# Side-chain changes in a nanobody against a Vannielia litorea response regulator

## The starting design

The starting design was a nanobody (VHH) modelled against a helical face and the adjoining loops of a response regulator from Vannielia litorea. All structures and binding effects described here were computed, and none was checked by experiment.

Target sequence: MTTVLILEDDLEFANLLKMGLESRGHEAEIVRSSHLAIERLEQGGIGMVLADIYIKEGGAPVPDGGLRLTGMITKARLSVRPPDWAKVPVVVITGALPRPGQSEILSVASSLGADGVLAKPFTPDDLHMEMLRLLPEID

Starting nanobody: EVQLVESGGGLVQPGGSLRLSCAASGGTFSTYLFGWFRQAPGKEREFVAAILWYVGLTAYADSVKGRFTISADNSKNTAYLQMNSLKPEDTAVYYCAKVSDGPDFDWGQGTLVTVSS

Backbone model:
């Protein structure tokens, strides 16, 4: 059992992911900003973060939703006393179709400390396989 | 439309240093990511360094860690790449890029760095 924190502003997609996770006996919580994601992480009980790179800010899509969150988590991991919530795996997800700059921004995400990346479209099985890779059973 | 202008490239001996600059003008009211990428002859473009100014965090490719330093002056919308201990393997066209208002990078035209004796 793992509670997955989903950073995604496309609520239809976020709810599809949530249903897929719940069908496999996990829990999911949806937040729509990196700020709210950090607030939720600080409360504890999250085992994994799934974050879309592209979140709207001021009504316009920006690429720093998942990147900002990854960076904030990595900054906390590098602190003198890393909090437990900063140790959870972070998977970054990106747009529904290939776009110019997409491979470059994924390289940035990996270098910032993202533990995995998934490109849309992906299936519930693809997500499950990534969870198995990142979440040892004993944790 | 954002325009990016790189400068500071040139010929340098192994072990030398160069500082690249990338000034952004036009278009955007905010910048949240500057990046440097490079492309050597016959190779694909590869990531070098990035700075997320919202978080104050930098990221580097393994091949340049400890030798290169990215920084930014947000008031001038300018990013810098300090390159120390240069090696012949660092020879490439260096491109700066930024992301402001959407998923796409805005790219510069590139500046050539040649590391050769």
């Amino acid at each position: 059992m793992t509670t997955v924190l989903i950073l995604e502003d496309d609520l239809e997609f976020a709810n599809l992911l949530k249903m897929g996770l719940e069908s496999r006996g996990h829990e999911a919580e949806i937040v729509r900003s990196s700020h709210l994601a950090i607030e939720r992480l600080e409360q504890g009980g999250i085992g994994m973060v799934l974050a879309d790179i592209y979140i709207k800010e001021g009504g316009a899509p920006v690429p720093d939703g998942g990147l900002r969150l990854t960076g904030m988590i990595t900054k906390a991991r590098l602190s003198v006393r890393p909090p437990d919530w900063a140790k959870v795996p972070v998977v970054v997800i990106t747009g529904a179709l290939p776009r110019p700059g997409q491979s470059e921004i994924l390289s940035v995400a990996s270098s910032l400390g993202a533990d995995g990346v998934l490109a849309k479209p992906f299936t519930p099985d693809d997500l499950h396989m990534e969870m198995l890779r990142l979440l040892p059973e004993i944790d | 439309e954002v325009q990016l202008v790189e400068s500071g490239g040139g010929l340098v001996q192994p072990g030398g240093s160069l500082r690249l600059s990338c000034a952004a003008s036009g278009g955007t009211f905010s910048t949240y990511l500057f990046g440097w990428f490079r492309q050597a002859p016959g190779k694909e473009r590869e990531f070098v360094a990035a700075i997320l100014w919202y978080v104050g965090l930098t990221a580097y490719a393994d091949s340049v860690k400890g030798r290169f330093t990215i920084s930014a002056d947000n008031s001038k919308n300018t990013a810098y790449l300090q390159m120390n201990s240069l090696k012949p393997e660092d020879t490439a066209v260096y491109y700066c890029a930024k992301v402001s208002d959407g998923p796409d990078f805005d790219w510069g035209q590139g500046t050539l760095v040649t590391v050769s004796s």

Residues are numbered sequentially along each chain, without an antibody numbering scheme. The binder's CDR2 lay across the helices, with Leu52 against target Leu67 and Leu112, and Val55 against target Gly71 and Met72. In CDR3, Pro103 met target Tyr54, Asp104 formed a salt bridge with target Arg99, and Phe105 rested on target Gly101, Glu104 and Ile105. From the framework, Arg45 paired with target Glu104, and Phe47 covered target Ser107, Val108 and Ser111. Each mutant was made from, and compared with, the best design so far, called the incumbent.

## V55W, P103Q and F105G

Together, V55W, P103Q and F105G were predicted to diminish binding sharply, and the starting design remained the incumbent. The mutant could not be placed reliably on the target. Glycine removed the ring that had covered target Ile105, and tryptophan may have crowded target Gly71 and Met72, but no single change could be blamed.

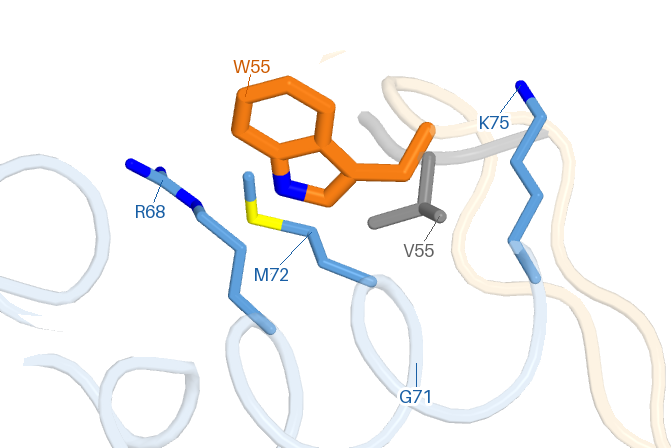
V55W laid onto the earlier pose, with the old side chain gray, the new one orange, and target Arg68, Gly71, Met72 and Lys75 blue. Dashes in these pictures mark polar contacts in a single prediction; the text goes by what most predictions agree on, which may be fewer bonds.

## F34W

The F34W change was predicted to boost binding and was carried forward. Neither side chain at this CDR1 position touched the target steadily. Elsewhere, binder Pro103 gained target Pro61, and binder Tyr32 lost target Asp64. The larger ring may have adjusted the loops indirectly, although the contacts offered no clear explanation.

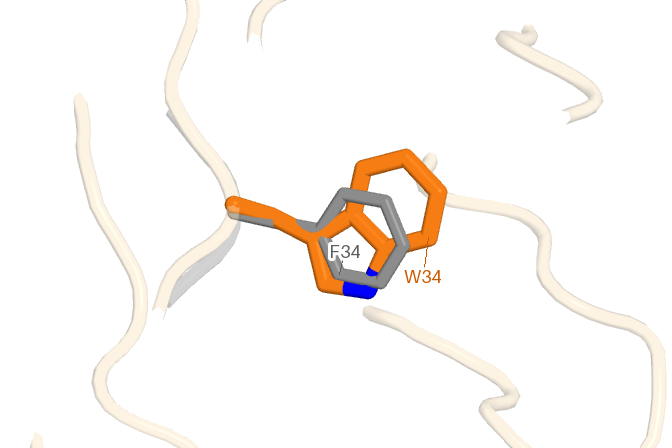
F34W, with no target residue near enough to be drawn.

## A50V, L52V and F105S

Predicted binding was greatly diminished by A50V, L52V and F105S, so the F34W design stood. Binder Ala50 had touched target Val108, binder Leu52 the two target leucines, and binder Phe105 target Glu104 and Ile105. No dependable pose emerged, perhaps because so much nonpolar packing was altered at once.

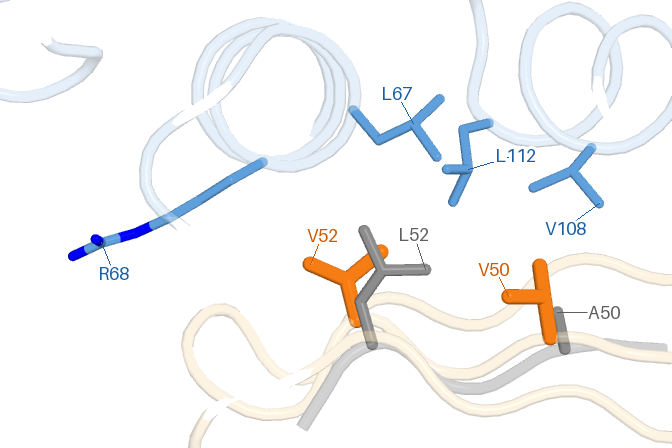
L52V and A50V beside target Leu67, Arg68, Val108 and Leu112.

## L52M, D101S and G102S

The mutant carrying L52M, D101S and G102S became the incumbent, with a predicted boost in binding. Binder Met52 kept target Leu67 and exchanged target Leu112 for Arg68 and Gly71, while the two CDR3 positions only grazed target Pro61, as before. Binder Leu33 also reached target Leu67, and binder Phe105 reached target Val108. A flexible, unbranched methionine may suit this helix surface, though its effect was not separated from that of the serines.

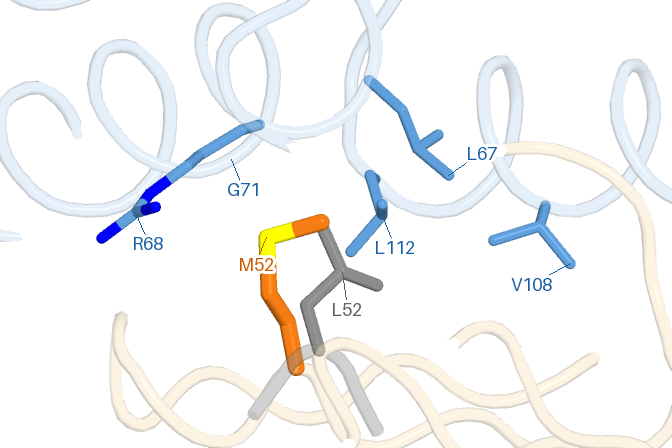
L52M among target Leu67, Arg68, Gly71, Val108 and Leu112.

## F29S and Y32L

In CDR1, F29S and Y32L were predicted to boost binding, and both were kept. Binder position 29 had no stable target contact in either form. Binder Leu32 retained the tyrosine's contact with target Pro63 and added target Arg68, while the backbone of binder Gly56 gained a hydrogen bond to target Lys75. Leucine plausibly fitted between the proline ring and the arginine's aliphatic stem, but F29S may also have contributed.

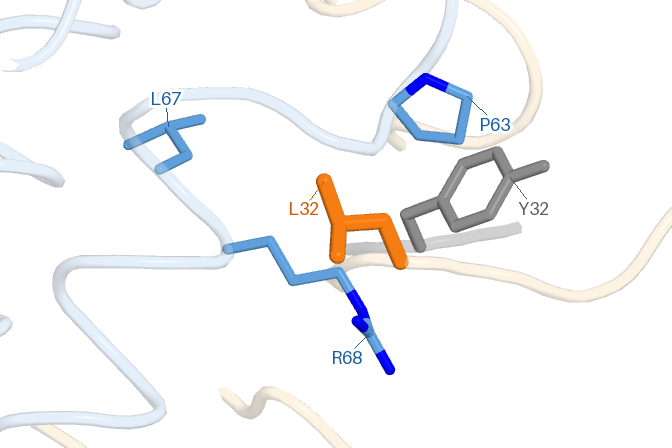
Y32L next to target Pro63, Leu67 and Arg68.

## M52A, S102P and P103I

A large drop in binding was predicted for M52A, S102P and P103I, which were discarded. Binder Ala52 still touched target Leu112 but no longer reached target Arg68. In CDR3, Pro102 met target Ile53 and Tyr54, and Ile103 spread over target Tyr54, Pro61 and Arg99. These loop contacts apparently did not offset losses on the helices, including the hydrogen bond to target Lys75.

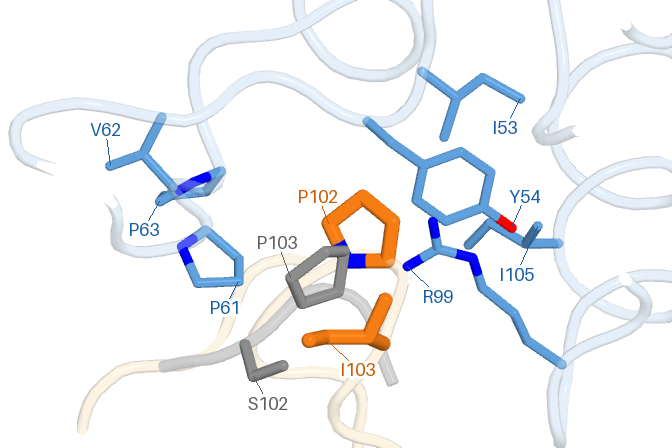
P103I and S102P near target Ile53, Tyr54, Pro61 and Arg99, with the old binder laid onto the new pose.

## L32F

On its own, L32F was predicted to diminish binding, and leucine was retained. The ring added target Leu67 to the contacts with target Pro63 and Arg68. However, binder Phe37 lost target Val108 and binder Met52 lost target Leu112, suggesting that aromatic bulk here displaced other packing. That reading also fitted the earlier replacement of tyrosine.

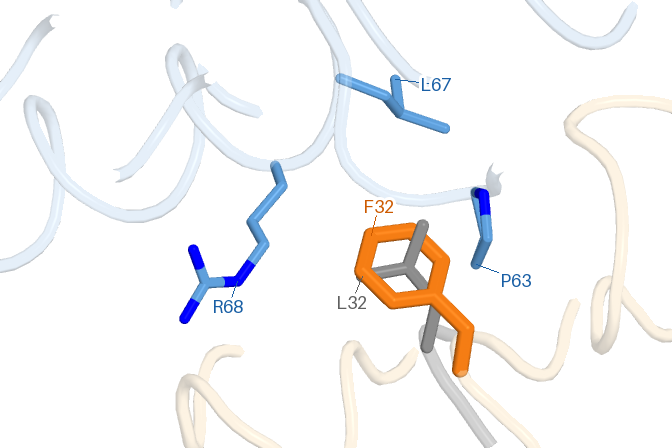
L32F with target Pro63, Leu67 and Arg68.

## L32R, V55I and S101L

Combining L32R, V55I and S101L was predicted to diminish binding severely, leaving the incumbent in place. The mutant had no trustworthy pose from which to read contacts. Arginine at binder position 32 would bring a positive charge beside target Arg68, so repulsion was one possible cause.

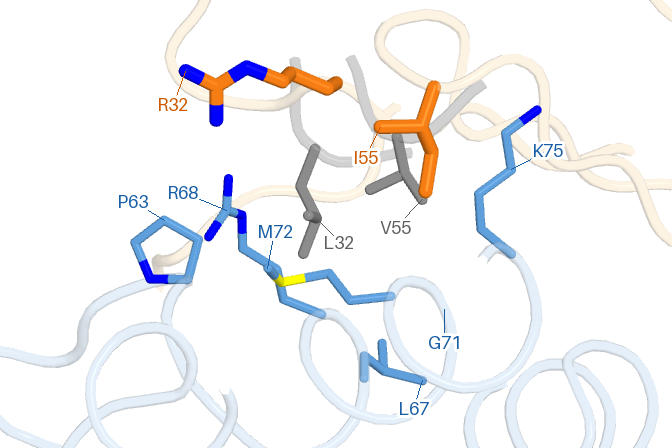
V55I and L32R laid onto the earlier pose, near target Pro63, Arg68, Met72 and Lys75.

## V55I

Alone, V55I left predicted binding essentially unchanged and was not adopted. Valine's packing against target Met72 and Lys75 gave way to a backbone hydrogen bond with that lysine, replacing the one from binder Gly56. Binder Met52 meanwhile gained target Leu67 and Gly71. This apparently even trade pointed to L32R, S101L or the combination as the cause of the preceding loss.

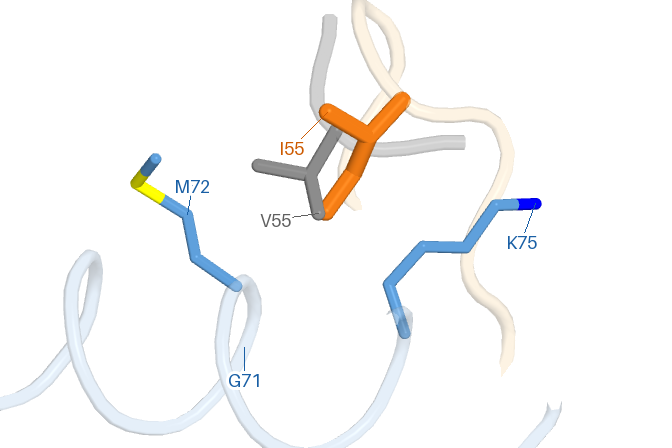
V55I beside target Gly71, Met72 and Lys75.

## T58S

The T58S change made no appreciable difference to predicted binding, and threonine stayed. Neither residue at this CDR2 position held a contact with the target, so the missing methyl group probably mattered little.

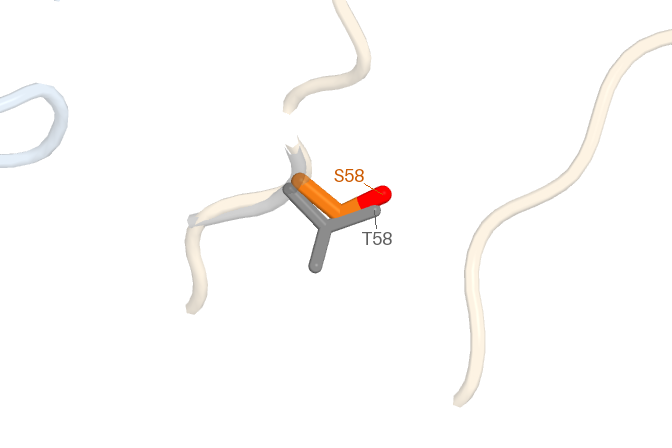
T58S, with no target residue close enough to show.

## W53Q, Y54F and G56D

A boost in binding was predicted for W53Q, Y54F and G56D, and this CDR2 mutant became the incumbent. Binder Phe54 lay against target Arg68 and Met72, whereas the tyrosine had by then lacked any steady contact. Binder position 53 stayed out of the interface. Binder Asp56 only brushed target Lys75, whose backbone hydrogen-bond partner was again binder Val55. A less polar ring beside methionine and an acid near lysine could both have helped, but neither was tested alone.

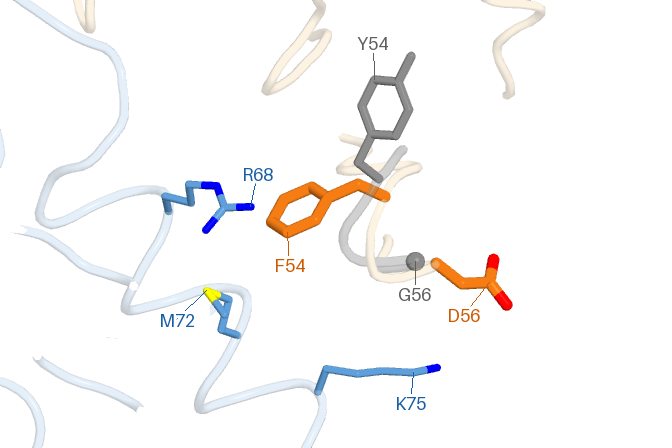
Y54F and G56D with target Arg68, Met72 and Lys75.

## P103M

The P103M change was predicted to diminish binding and was dropped. Methionine kept proline's contact with target Tyr54 and extended over target Pro61, Val62 and Pro63. Yet the salt bridge from binder Arg45 to target Glu104 disappeared, as did contact between binder Met52 and target Leu112. The longer side chain, or the loss of proline's rigidity, may have shifted the binder on the helices.

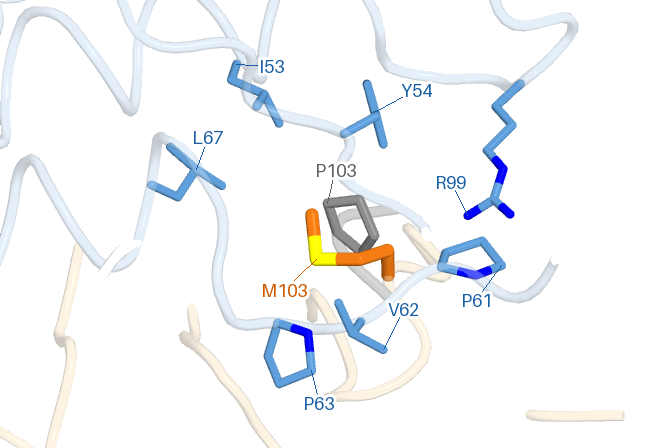
P103M against target Tyr54, Pro61, Val62 and Pro63.

## M52I

With M52I, predicted binding was strongly diminished, and methionine was kept. Binder Met52 had spanned target Leu67, Gly71 and Leu112, but isoleucine reached only the last. Binder Leu32, Phe37 and Leu57 also lost contacts. Since both residues are hydrophobic, shape was the likely cause: isoleucine is shorter and branches next to the backbone.

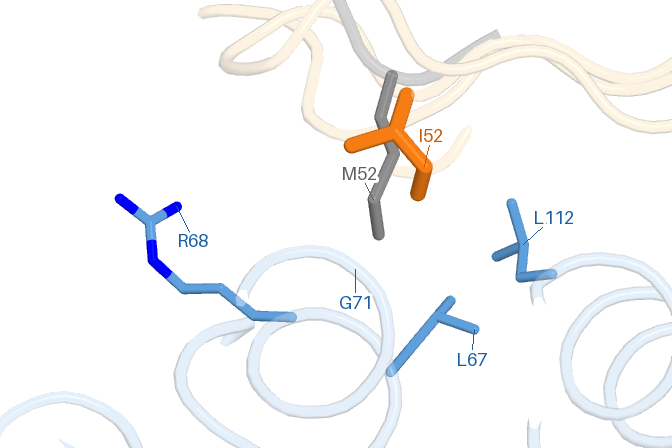
M52I among target Leu67, Arg68, Gly71 and Leu112.

## S101T

Binding was predicted to stay about level with S101T, which was not carried forward. Both residues merely skimmed target Pro61, Val62 and Pro63, consistent with a peripheral site that tolerated an extra methyl group.

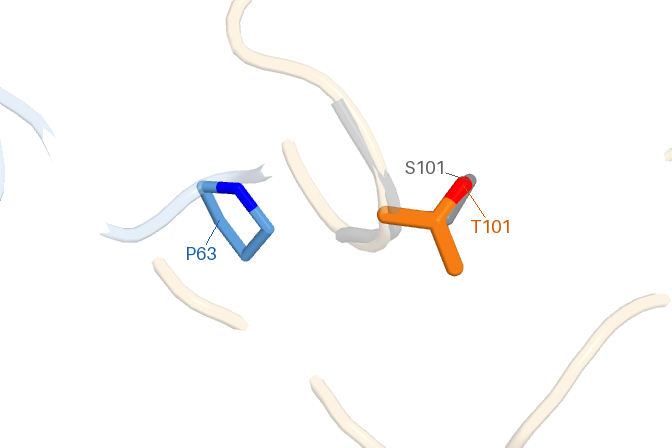
S101T near target Pro63.

## V55D, S101F and D104M

The changes V55D, S101F and D104M were predicted to diminish binding markedly, and the incumbent held. Binder Asp55 formed a salt bridge with target Arg68 but gave up valine's contacts with target Met72 and Lys75. Binder Phe101 settled on target Pro61, Val62 and Pro63, while binder Met104 lost the salt bridge to target Arg99. The new contacts seemed a poor exchange for the old, though the individual effects remained unresolved.

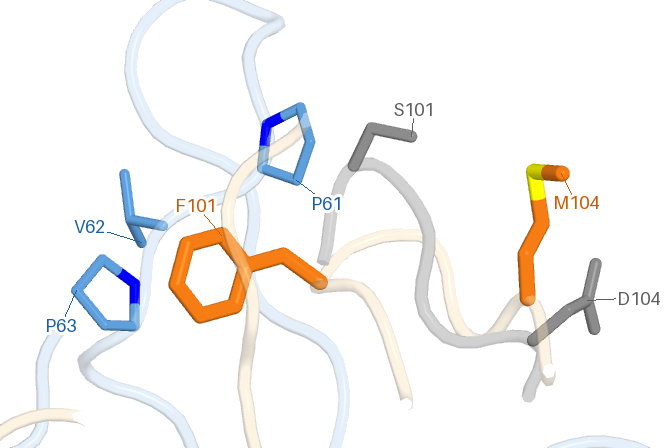
S101F and D104M with target Pro61, Val62 and Pro63, the old binder laid onto the new pose.

## The final design

The best design was the incumbent established by W53Q, Y54F and G56D, which also carried F29S, Y32L, F34W, L52M, D101S and G102S. Together these changes were predicted to boost binding greatly over the start, and the interface was modelled with confidence.

Final nanobody: EVQLVESGGGLVQPGGSLRLSCAASGGTSSTLLWGWFRQAPGKEREFVAAIMQFVDLTAYADSVKGRFTISADNSKNTAYLQMNSLKPEDTAVYYCAKVSSSPDFDWGQGTLVTVSS

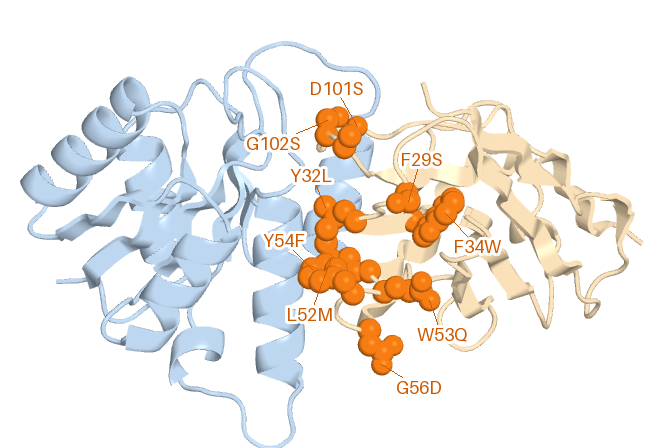
The final complex, with the target pale blue, the binder pale orange and side chains that differ from the start as orange spheres.

## What the predictions favored

The predictions favored well-fitted nonpolar packing on the target's helices. The clearest preference was at binder position 52, for a long, flexible methionine across target Leu67, Gly71 and Leu112. Around it, the preferred binder had leucine rather than an aromatic ring at 32, phenylalanine at 54, and valine or isoleucine at 55, with a CDR2 backbone hydrogen bond to target Lys75. Tryptophan was favored at binder position 34 despite making no steady contact.

Binder Phe37, Phe47, Phe105 and Trp107 covered the helix bearing target Glu104 and Val108, and binder Arg45 and Asp104 supplied opposite charges for target Glu104 and Arg99, although none of these was changed alone. The models disfavored isoleucine at binder position 52 and methionine in place of binder Pro103, as well as combinations that shrank binder Phe105 or put a charge at binder position 32 or 55. Extra CDR3 bulk against the target's Pro61 to Pro63 loop repeatedly came with lost helix contacts and weaker predicted binding.